Antibody mutations against an Ancylostoma Core-2/I-Branching enzyme

The binder covers a charged stretch of helix, the proline-rich loop that follows it, and parts of neighbouring loops. This surface belongs to the Core-2/I-Branching enzyme of the hookworm Ancylostoma, and the sequence used may be just one domain. All structures and binding outcomes here come from computation, not measurement.

Target sequence: MCSTFAGYMRVGRESLARAPAKEVQQTEYVQKITKNRTKLISRDIDMSCEGLRSRILPPKELKPLKPFSVAYARIVYEGYEFIEDELRSGYHPQNFFCYSVDSKANDEFNRRIEALQKCFPNVLITKARFDINRFGLFMNHAYYECFKLLADKPGWGYLILMQVRLALQ

Starting antibody Fv: VH: EVQLQQSGPELVKPGASVKMSCKASGYTFTKYYSHWVKQKPGQGLEWIGYIDPDDGDTKYNEKFKGKATLTSDKSSSTAYMELSSLASEDSAVYYCARQTSLQSFDYWGQGTLVTVSA VL: NIMMTQSPSSLAVSAGEKVTMSCKSSQSVYNPDYLMNFLAWYQQKPGQSPKLLIYWAKYQVSGVPDRFTGSGSGTDFTLTISSVQAEDLAVYYCHQGASGYTFGGGTKLEIK

In silico complex, binder last:
Amino acid sequence: MCSTFAGYMRVGRESLARAPAKEVQQTEYVQKITKNRTKLISRDIDMSCEGLRSRILPPKELKPLKPFSVAYARIVYEGYEFIEDELRSGYHPQNFFCYSVDSKANDEFNRRIEALQKCFPNVLITKARFDINRFGLFMNHAYYECFKLLADKPGWGYLILMQVRLALQ
Amino acid sequence: EVQLQQSGPELVKPGASVKMSCKASGYTFTKYYSHWVKQKPGQGLEWIGYIDPDDGDTKYNEKFKGKATLTSDKSSSTAYMELSSLASEDSAVYYCARQTSLQSFDYWGQGTLVTVSA
Amino acid sequence: NIMMTQSPSSLAVSAGEKVTMSCKSSQSVYNPDYLMNFLAWYQQKPGQSPKLLIYWAKYQVSGVPDRFTGSGSGTDFTLTISSVQAEDLAVYYCHQGASGYTFGGGTKLEIK
Repeated sequence: MCSTFAGYMRVGRESLARAPAKEVQQTEYVQKITKNRTKLISRDIDMSCEGLRSRILPPKELKPLKPFSVAYARIVYEGYEFIEDELRSGYHPQNFFCYSVDSKANDEFNRRIEALQKCFPNVLITKARFDINRFGLFMNHAYYECFKLLADKPGWGYLILMQVRLALQ
Repeated sequence: EVQLQQSGPELVKPGASVKMSCKASGYTFTKYYSHWVKQKPGQGLEWIGYIDPDDGDTKYNEKFKGKATLTSDKSSSTAYMELSSLASEDSAVYYCARQTSLQSFDYWGQGTLVTVSA
Repeated sequence: NIMMTQSPSSLAVSAGEKVTMSCKSSQSVYNPDYLMNFLAWYQQKPGQSPKLLIYWAKYQVSGVPDRFTGSGSGTDFTLTISSVQAEDLAVYYCHQGASGYTFGGGTKLEIK
């Protein structure tokens, strides 16, 4: 069973607009015992927009988010199927989901994660790549790439910086 | 595979009521809205309403309020429509359809013909 | 509610010809949260149920021939069949899902 840490920080949109280079600390978050597989099995899955939308979009219309929506930033490099499942479970068309791809990501992961941006206007994939180590080197740069993509997007009031998904220790 | 199987044709007299069914298979019935659409012979499509099978919530085209009543049964994965106070203008084929998050109807039943004999 | 107007009401063409048909809404069907137009196209062949061809104005459902393309935005939409085939004999309906659910009156396509 795999453990997932979901650390986050909340930053008001007005603060980000005035100080776009500001850095934020992330909050760490430990889930109940899940664990222990560190490798995800790659499968041949339908990466067309029809396939992605059928798996990710909620079957029913969601209620509008008010007074504002939320933007998410996550640093990723592997485990596409888990990331897709996370997106599915938390999807709302008013939210924004930015993935900052670590330079460690292989070609297949890059192809799959970038396909999301093509099919979902509210999913954003960074172009810059950083090698994030366990001490957080370049983490703020990686999150800042997401802020740059989000700065002109309407409707969100807070940016949540989600924890980098790490291999199980 | 997704299928919507509708009940058979109905021949009814003016003033009567009719209740038709739409049995869903190949998907989780409670996760999708079920819609009903009217089509008079040789004419276009007219939206009647939908039901959310999860909680029984409904929405109707104003034109069909009081005419159509939508219900569903989770245990049999079946949506129902009852038409009341039938008149000749109610003679039509009635379709059920599944709505997706794409705000469109991706699967349709075969239709139920209702004929109101004057 | 949003009214949908299709034109022409019918047309006849020879196999191989290009066909366009229009769908106009009384209000915008653009949704700013999805950044998409909630406009669909359906094909109904004689004696059959409607079949979804195009969703969100321009995206084909899997299995729909490439000759069917949707375009347009806001209030003005077009379905194009680049090279009509005999099996394309049908009535084509546009449909909006932005505010309620409304079908256009249909465009009947006949093959000479």

Binder residues are marked heavy-chain or light-chain and numbered sequentially along each chain, not by an antibody scheme. Each mutant is built from, and compared with, the best design so far.

1. Q: Heavy-chain Y32 and Y33, in CDR-H1, rest against target P59 and K60 respectively. What do Y32->D and Y33->L do together? A: Computed binding goes down, and the mutant cannot be placed reliably on the target. The rings may supply broad surfaces that suit proline and lysine's hydrocarbon stem. Both tyrosines stay.

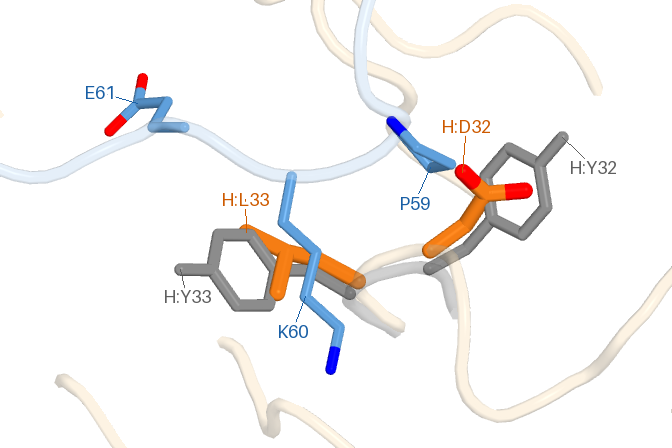
Heavy-chain Y32->D and Y33->L, overlaid on the earlier pose near target P59, K60 and E61, with old side chains gray, new ones orange and target residues blue. Only one of the repeated predictions is pictured each time, with dashes for its possible hydrogen bonds; the text follows the consensus of the predictions, so the two can differ.

2. Q: Heavy-chain Y33 lies against target K60, while light-chain framework Y55 contacts and hydrogen-bonds to target R53. How do Y33->F and Y55->W fare? A: The pair is inferior by the score and is dropped. No dependable pose emerges. Both positions remain aromatic, so a lost hydroxyl or tryptophan's bulk could be responsible.

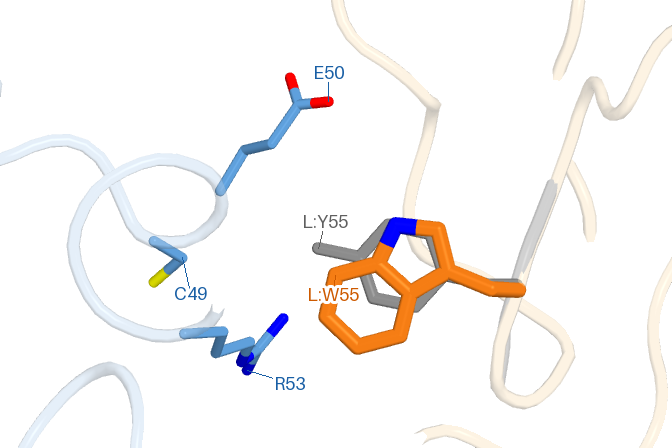
Light-chain Y55->W, overlaid on the earlier pose beside target C49, E50 and R53.

3. Q: Heavy-chain S101, in CDR-H3, touches target L57 and P59 and hydrogen-bonds to the backbone of P58 and P59. Light-chain Y34 meets target P93, and light-chain V61 grazes E50. What follows from S101->I, Y34->G and V61->L? A: Computed binding falls and the placement becomes uncertain. Isoleucine lacks serine's hydroxyl and glycine removes a ring, either of which could cost contact. None is kept.

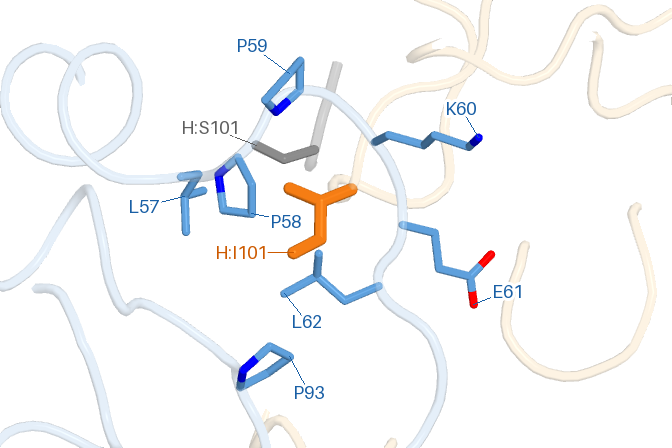
Heavy-chain S101->I with target L57 through L62 and P93.

4. Q: Heavy-chain D54, in CDR-H2, only brushes target K60. What happens with D54->V? A: This mutant is inferior by the score, with no trustworthy pose, so D54 stays. Its negative charge may complement the lysine even without close contact, or aspartate may help shape the loop.

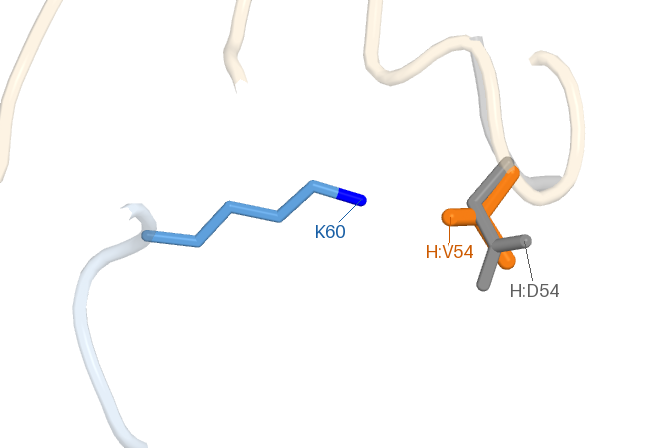
Heavy-chain D54->V, overlaid on the earlier pose near target K60.

5. Q: Light-chain Y59, in CDR-L2, leans against target R53. What does Y59->D do? A: Computed binding goes up, making this the best design so far. The aspartate forms a salt bridge with R53. Since nothing else is mutated, the gain belongs to this position, where an opposite charge apparently suits the arginine better than a ring does.

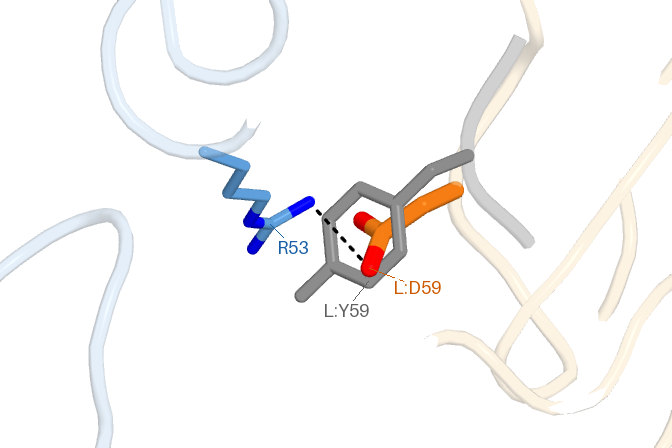
Light-chain Y59->D beside target R53.

6. Q: Heavy-chain L102, in CDR-H3, now just reaches target L57, and light-chain D33, in CDR-L1, sits against target Q94. How do L102->R and D33->V compare? A: They are superior by the score, and both carry forward. The arginine makes a salt bridge with target E50, hydrogen-bonds to S54 and lies along L57. The valine meets target P64, P93 and Q94. Light-chain Y34 and Y55 also gain hydrogen bonds, to the target L62 backbone and E50 respectively, while a few contacts elsewhere disappear. Charge pairing at the helix and nonpolar contact with the prolines are both plausible contributors.

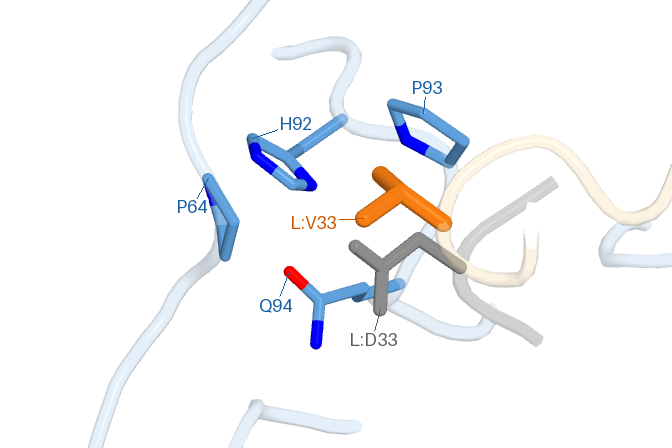
Light-chain D33->V with target P64, H92, P93 and Q94.

7. Q: Light-chain F38 skims target E61, light-chain V61 skims E50, and light-chain S62 lightly touches D46, S48 and E50. What comes of F38->L, V61->A and S62->N? A: Computed binding drops, and all are discarded. The leucine and alanine make no lasting target contact, and the asparagine only brushes E50. Such faint contacts do little to explain the decline.

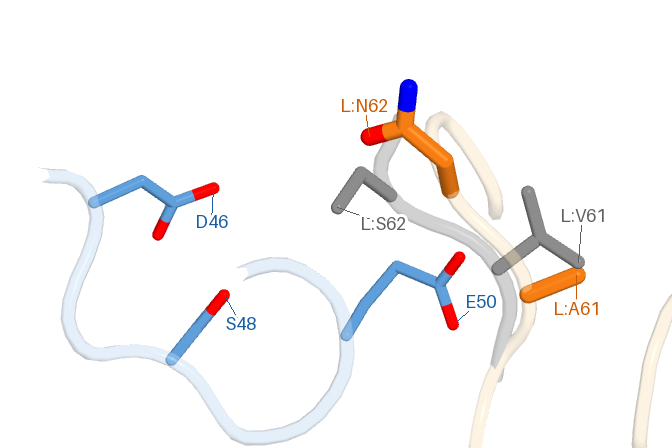
Light-chain S62->N and V61->A near target D46, S48 and E50.

8. Q: Heavy-chain K31, in CDR-H1, grazes target P59 and K60, and light-chain F38 grazes target E61. What is the effect of K31->D with F38->Y? A: By the score, the mutant is inferior and is set aside. The aspartate settles against P59 and the tyrosine hydrogen-bonds to E61, but heavy-chain D52 loses its close fit against K60, and heavy-chain S101 shifts from P59 toward K60. A new hydrogen bond may not repay disturbance nearby.

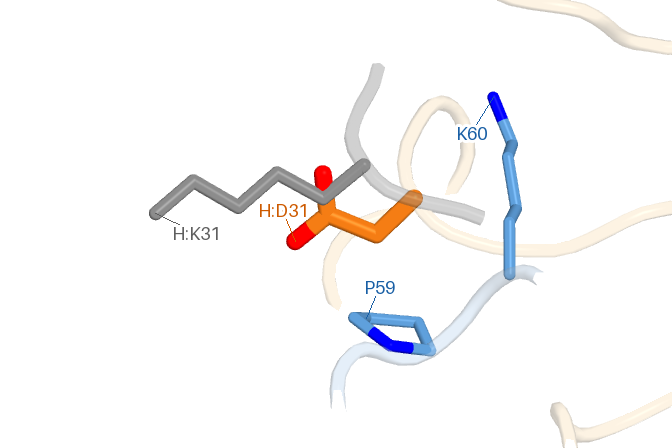
Heavy-chain K31->D beside target P59 and K60.

9. Q: Heavy-chain S101 hydrogen-bonds to the target backbone at P58 and P59, and light-chain M36, in CDR-L1, rests on target P121. How do S101->V and M36->R turn out? A: Computed binding goes down sharply, and no reliable pose remains. Valine has no hydroxyl for the backbone, and arginine brings charge to a nonpolar contact. Either could contribute, and neither is kept.

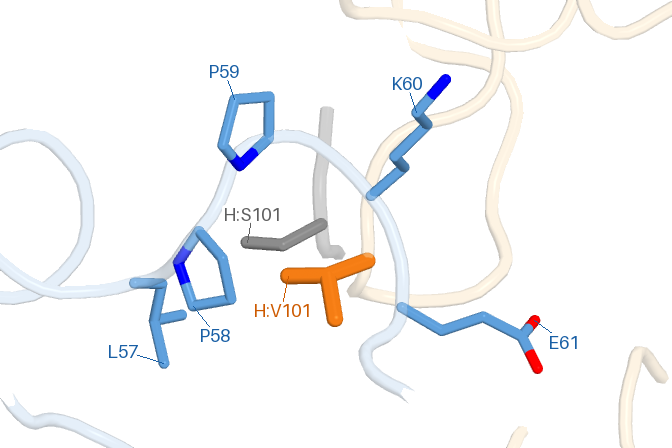
Heavy-chain S101->V with target L57 through E61.

10. Q: Heavy-chain D54 brushes target K60, while light-chain Y55 lies against E50 and R53 and hydrogen-bonds to E50. What about D54->N with Y55->W? A: The result is far inferior by the score, cannot be positioned with confidence, and is dropped. Tryptophan at this position appears in a second losing mutant, suggesting a poor fit against the helix, but the lost charge near K60 could also matter.

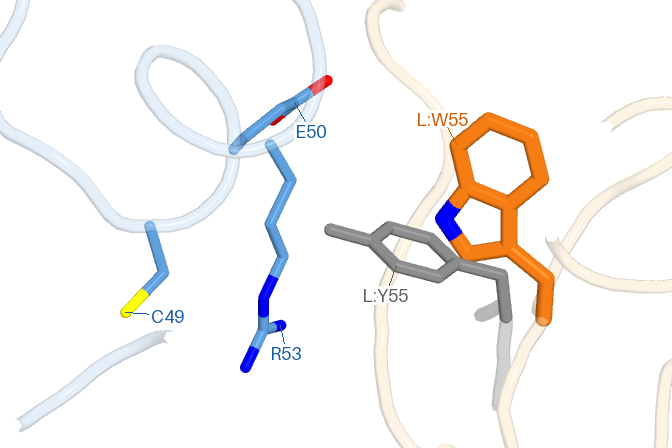
Light-chain Y55->W beside target C49, E50 and R53.

11. Q: Heavy-chain S101 holds the target backbone at P58 and P59, and heavy-chain Q103 just touches target E61. Where do S101->V and Q103->G lead? A: Computed binding declines, so both are left behind. The valine contacts target L57, P58, K60 and E61 and retains the backbone hydrogen bond with P59, but the bond to P58 is gone. The glycine makes no consistent contact, and heavy-chain D52 loosens against K60. Extra nonpolar contact seems not to replace serine's hydroxyl, although position 101 is never mutated alone.

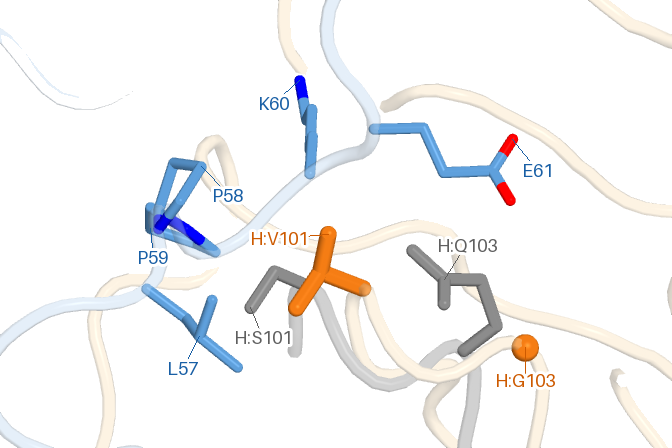
Heavy-chain S101->V and Q103->G with target L57 through E61.

12. Q: Heavy-chain K31 grazes target P59 and K60, light-chain L35 rests on target P121, and light-chain V61 grazes E50. What do K31->D, L35->K and V61->A produce? A: Computed binding rises, and this becomes the best design so far. The lysine hydrogen-bonds to the target P93 backbone, while light-chain V33 loses its contact with that proline. The aspartate and alanine remain marginal contacts. The new bond may help, as may removing a positive charge near K60. K31->D and V61->A each appeared in a losing mutant too, so their own effects are unresolved.

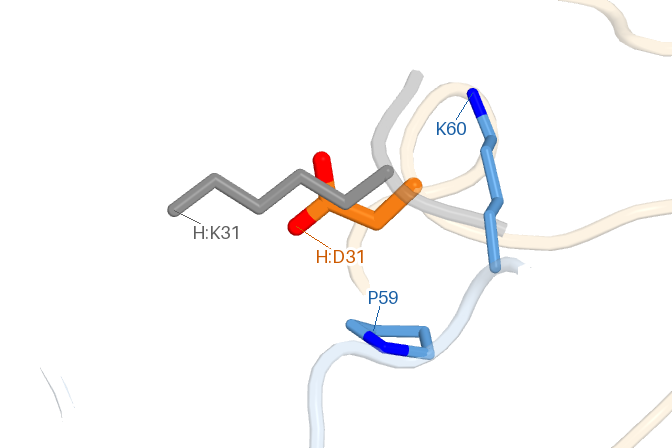
Heavy-chain K31->D near target P59 and K60.

13. Q: Heavy-chain T30 hydrogen-bonds through its backbone to target K60. Light-chain Y55 hydrogen-bonds to E50 and R53, and light-chain D59 forms a salt bridge with R53. How do T30->Y, Y55->E and D59->I perform? A: Computed binding falls steeply, with no credible pose, and all are discarded. Isoleucine cannot form the salt bridge, and glutamate at 55 would put a negative charge beside E50. Both are likely costs, while the part played by T30->Y is unknown.

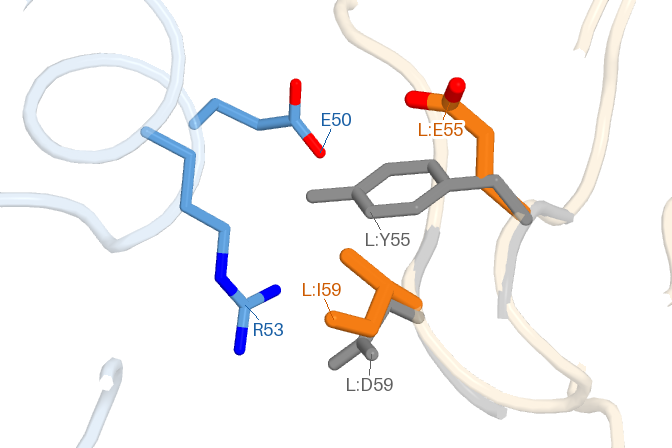
Light-chain Y55->E and D59->I, overlaid on the earlier pose beside target E50 and R53.

14. Q: In CDR-H3, heavy-chain Q99 has no persistent target contact, and heavy-chain Q103 brushes target E61. What do Q99->R and Q103->G bring? A: The mutant is superior by the score and becomes the best design so far. The arginine forms a salt bridge with E61, which the glycine only skims. Heavy-chain D31 now rests on target P59, and heavy-chain S101 shifts from P59 toward K60 and E61 while keeping its hydrogen bonds. The charge pair is the likeliest explanation, though glycine may help by making room.

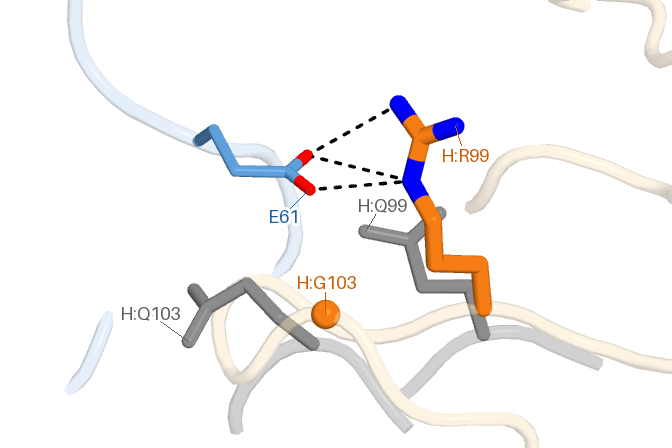
Heavy-chain Q99->R and Q103->G beside target E61.

15. Q: Light-chain S99, in CDR-L3, makes no regular contact with the target. What does S99->D do? A: Computed binding stays about level, and serine is retained. The aspartate makes no lasting contact either, so its charge presumably has no partner within reach.

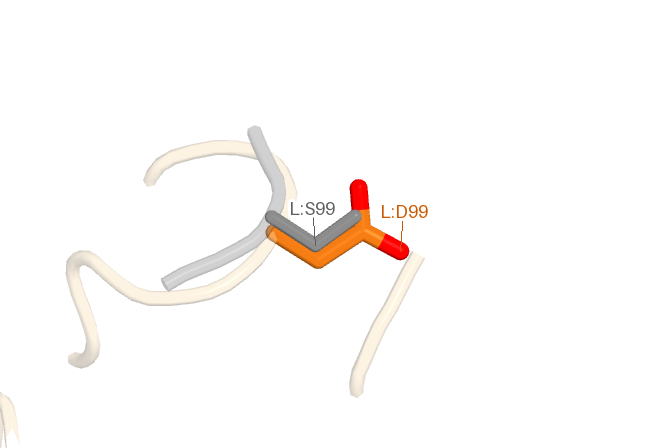
Light-chain S99->D, with no target residue close enough to draw.

16. Q: Light-chain M36 rests on target P121. What is the result of M36->Q? A: The two designs are roughly equal by the score, and methionine stays. Glutamine gives up the P121 contact, which suggests that this contact contributes little.

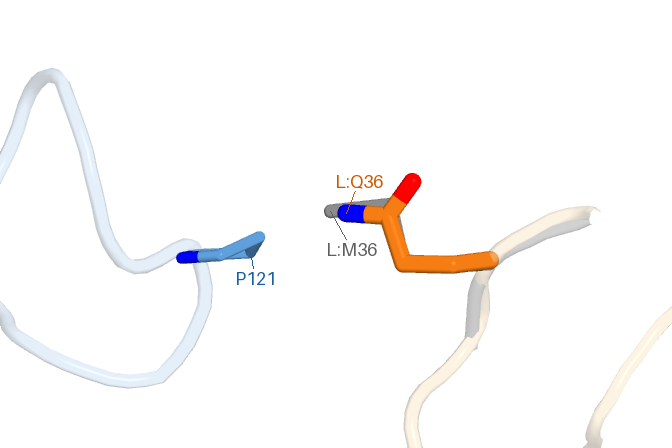
Light-chain M36->Q near target P121.

The best design overall is mutant 14, whose computed binding is far above the start and whose interface is predicted with confidence. It carries heavy-chain K31->D, Q99->R, L102->R and Q103->G, and light-chain D33->V, L35->K, Y59->D and V61->A. The light-chain K35 hydrogen bond seen in mutant 12 is not among its final contacts.

Final sequence: VH: EVQLQQSGPELVKPGASVKMSCKASGYTFTDYYSHWVKQKPGQGLEWIGYIDPDDGDTKYNEKFKGKATLTSDKSSSTAYMELSSLASEDSAVYYCARRTSRGSFDYWGQGTLVTVSA VL: NIMMTQSPSSLAVSAGEKVTMSCKSSQSVYNPVYKMNFLAWYQQKPGQSPKLLIYWAKDQASGVPDRFTGSGSGTDFTLTISSVQAEDLAVYYCHQGASGYTFGGGTKLEIK

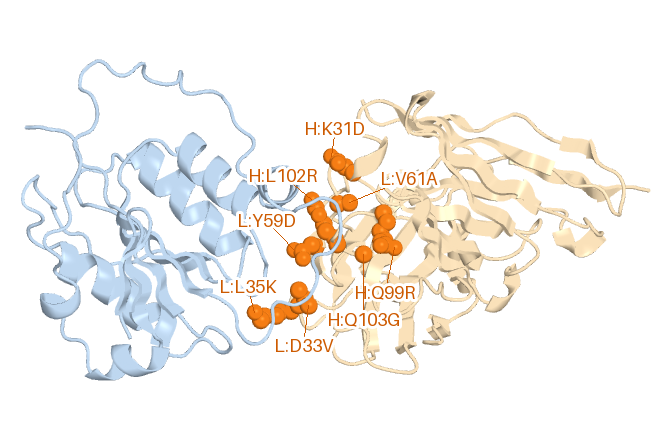
The whole final complex, with the target pale blue, the binder pale orange and side chains that differ from the start as orange spheres.

The predictions favor a binder that gives each of this surface's main charges an opposite partner. Light-chain D59 pairs with target R53, the only gain isolated by a single mutation. Heavy-chain R102 pairs with target E50, heavy-chain R99 with E61, and heavy-chain D52 with K60, with heavy-chain D54 nearby.

Around those pairs, the predictions favor a small hydroxyl side chain at heavy-chain 101 for the target's loop backbone, and tyrosine at light-chain 55 to hydrogen-bond to both E50 and R53. Aromatic rings cover the rest: heavy-chain Y32 and Y33 on target P59 and K60, light-chain Y34 on E61 and P93, and light-chain W56 on R53 and L57. A small nonpolar residue at light-chain 33 fits beside target P64.

They disfavor valine at heavy-chain 54 and, on the evidence of combined mutations, branched nonpolar residues at heavy-chain 101, tryptophan or glutamate at light-chain 55, and loss of the acid at light-chain 59. The contact with target P121 appears dispensable, and adding a charge with no partner in reach brings no predicted gain.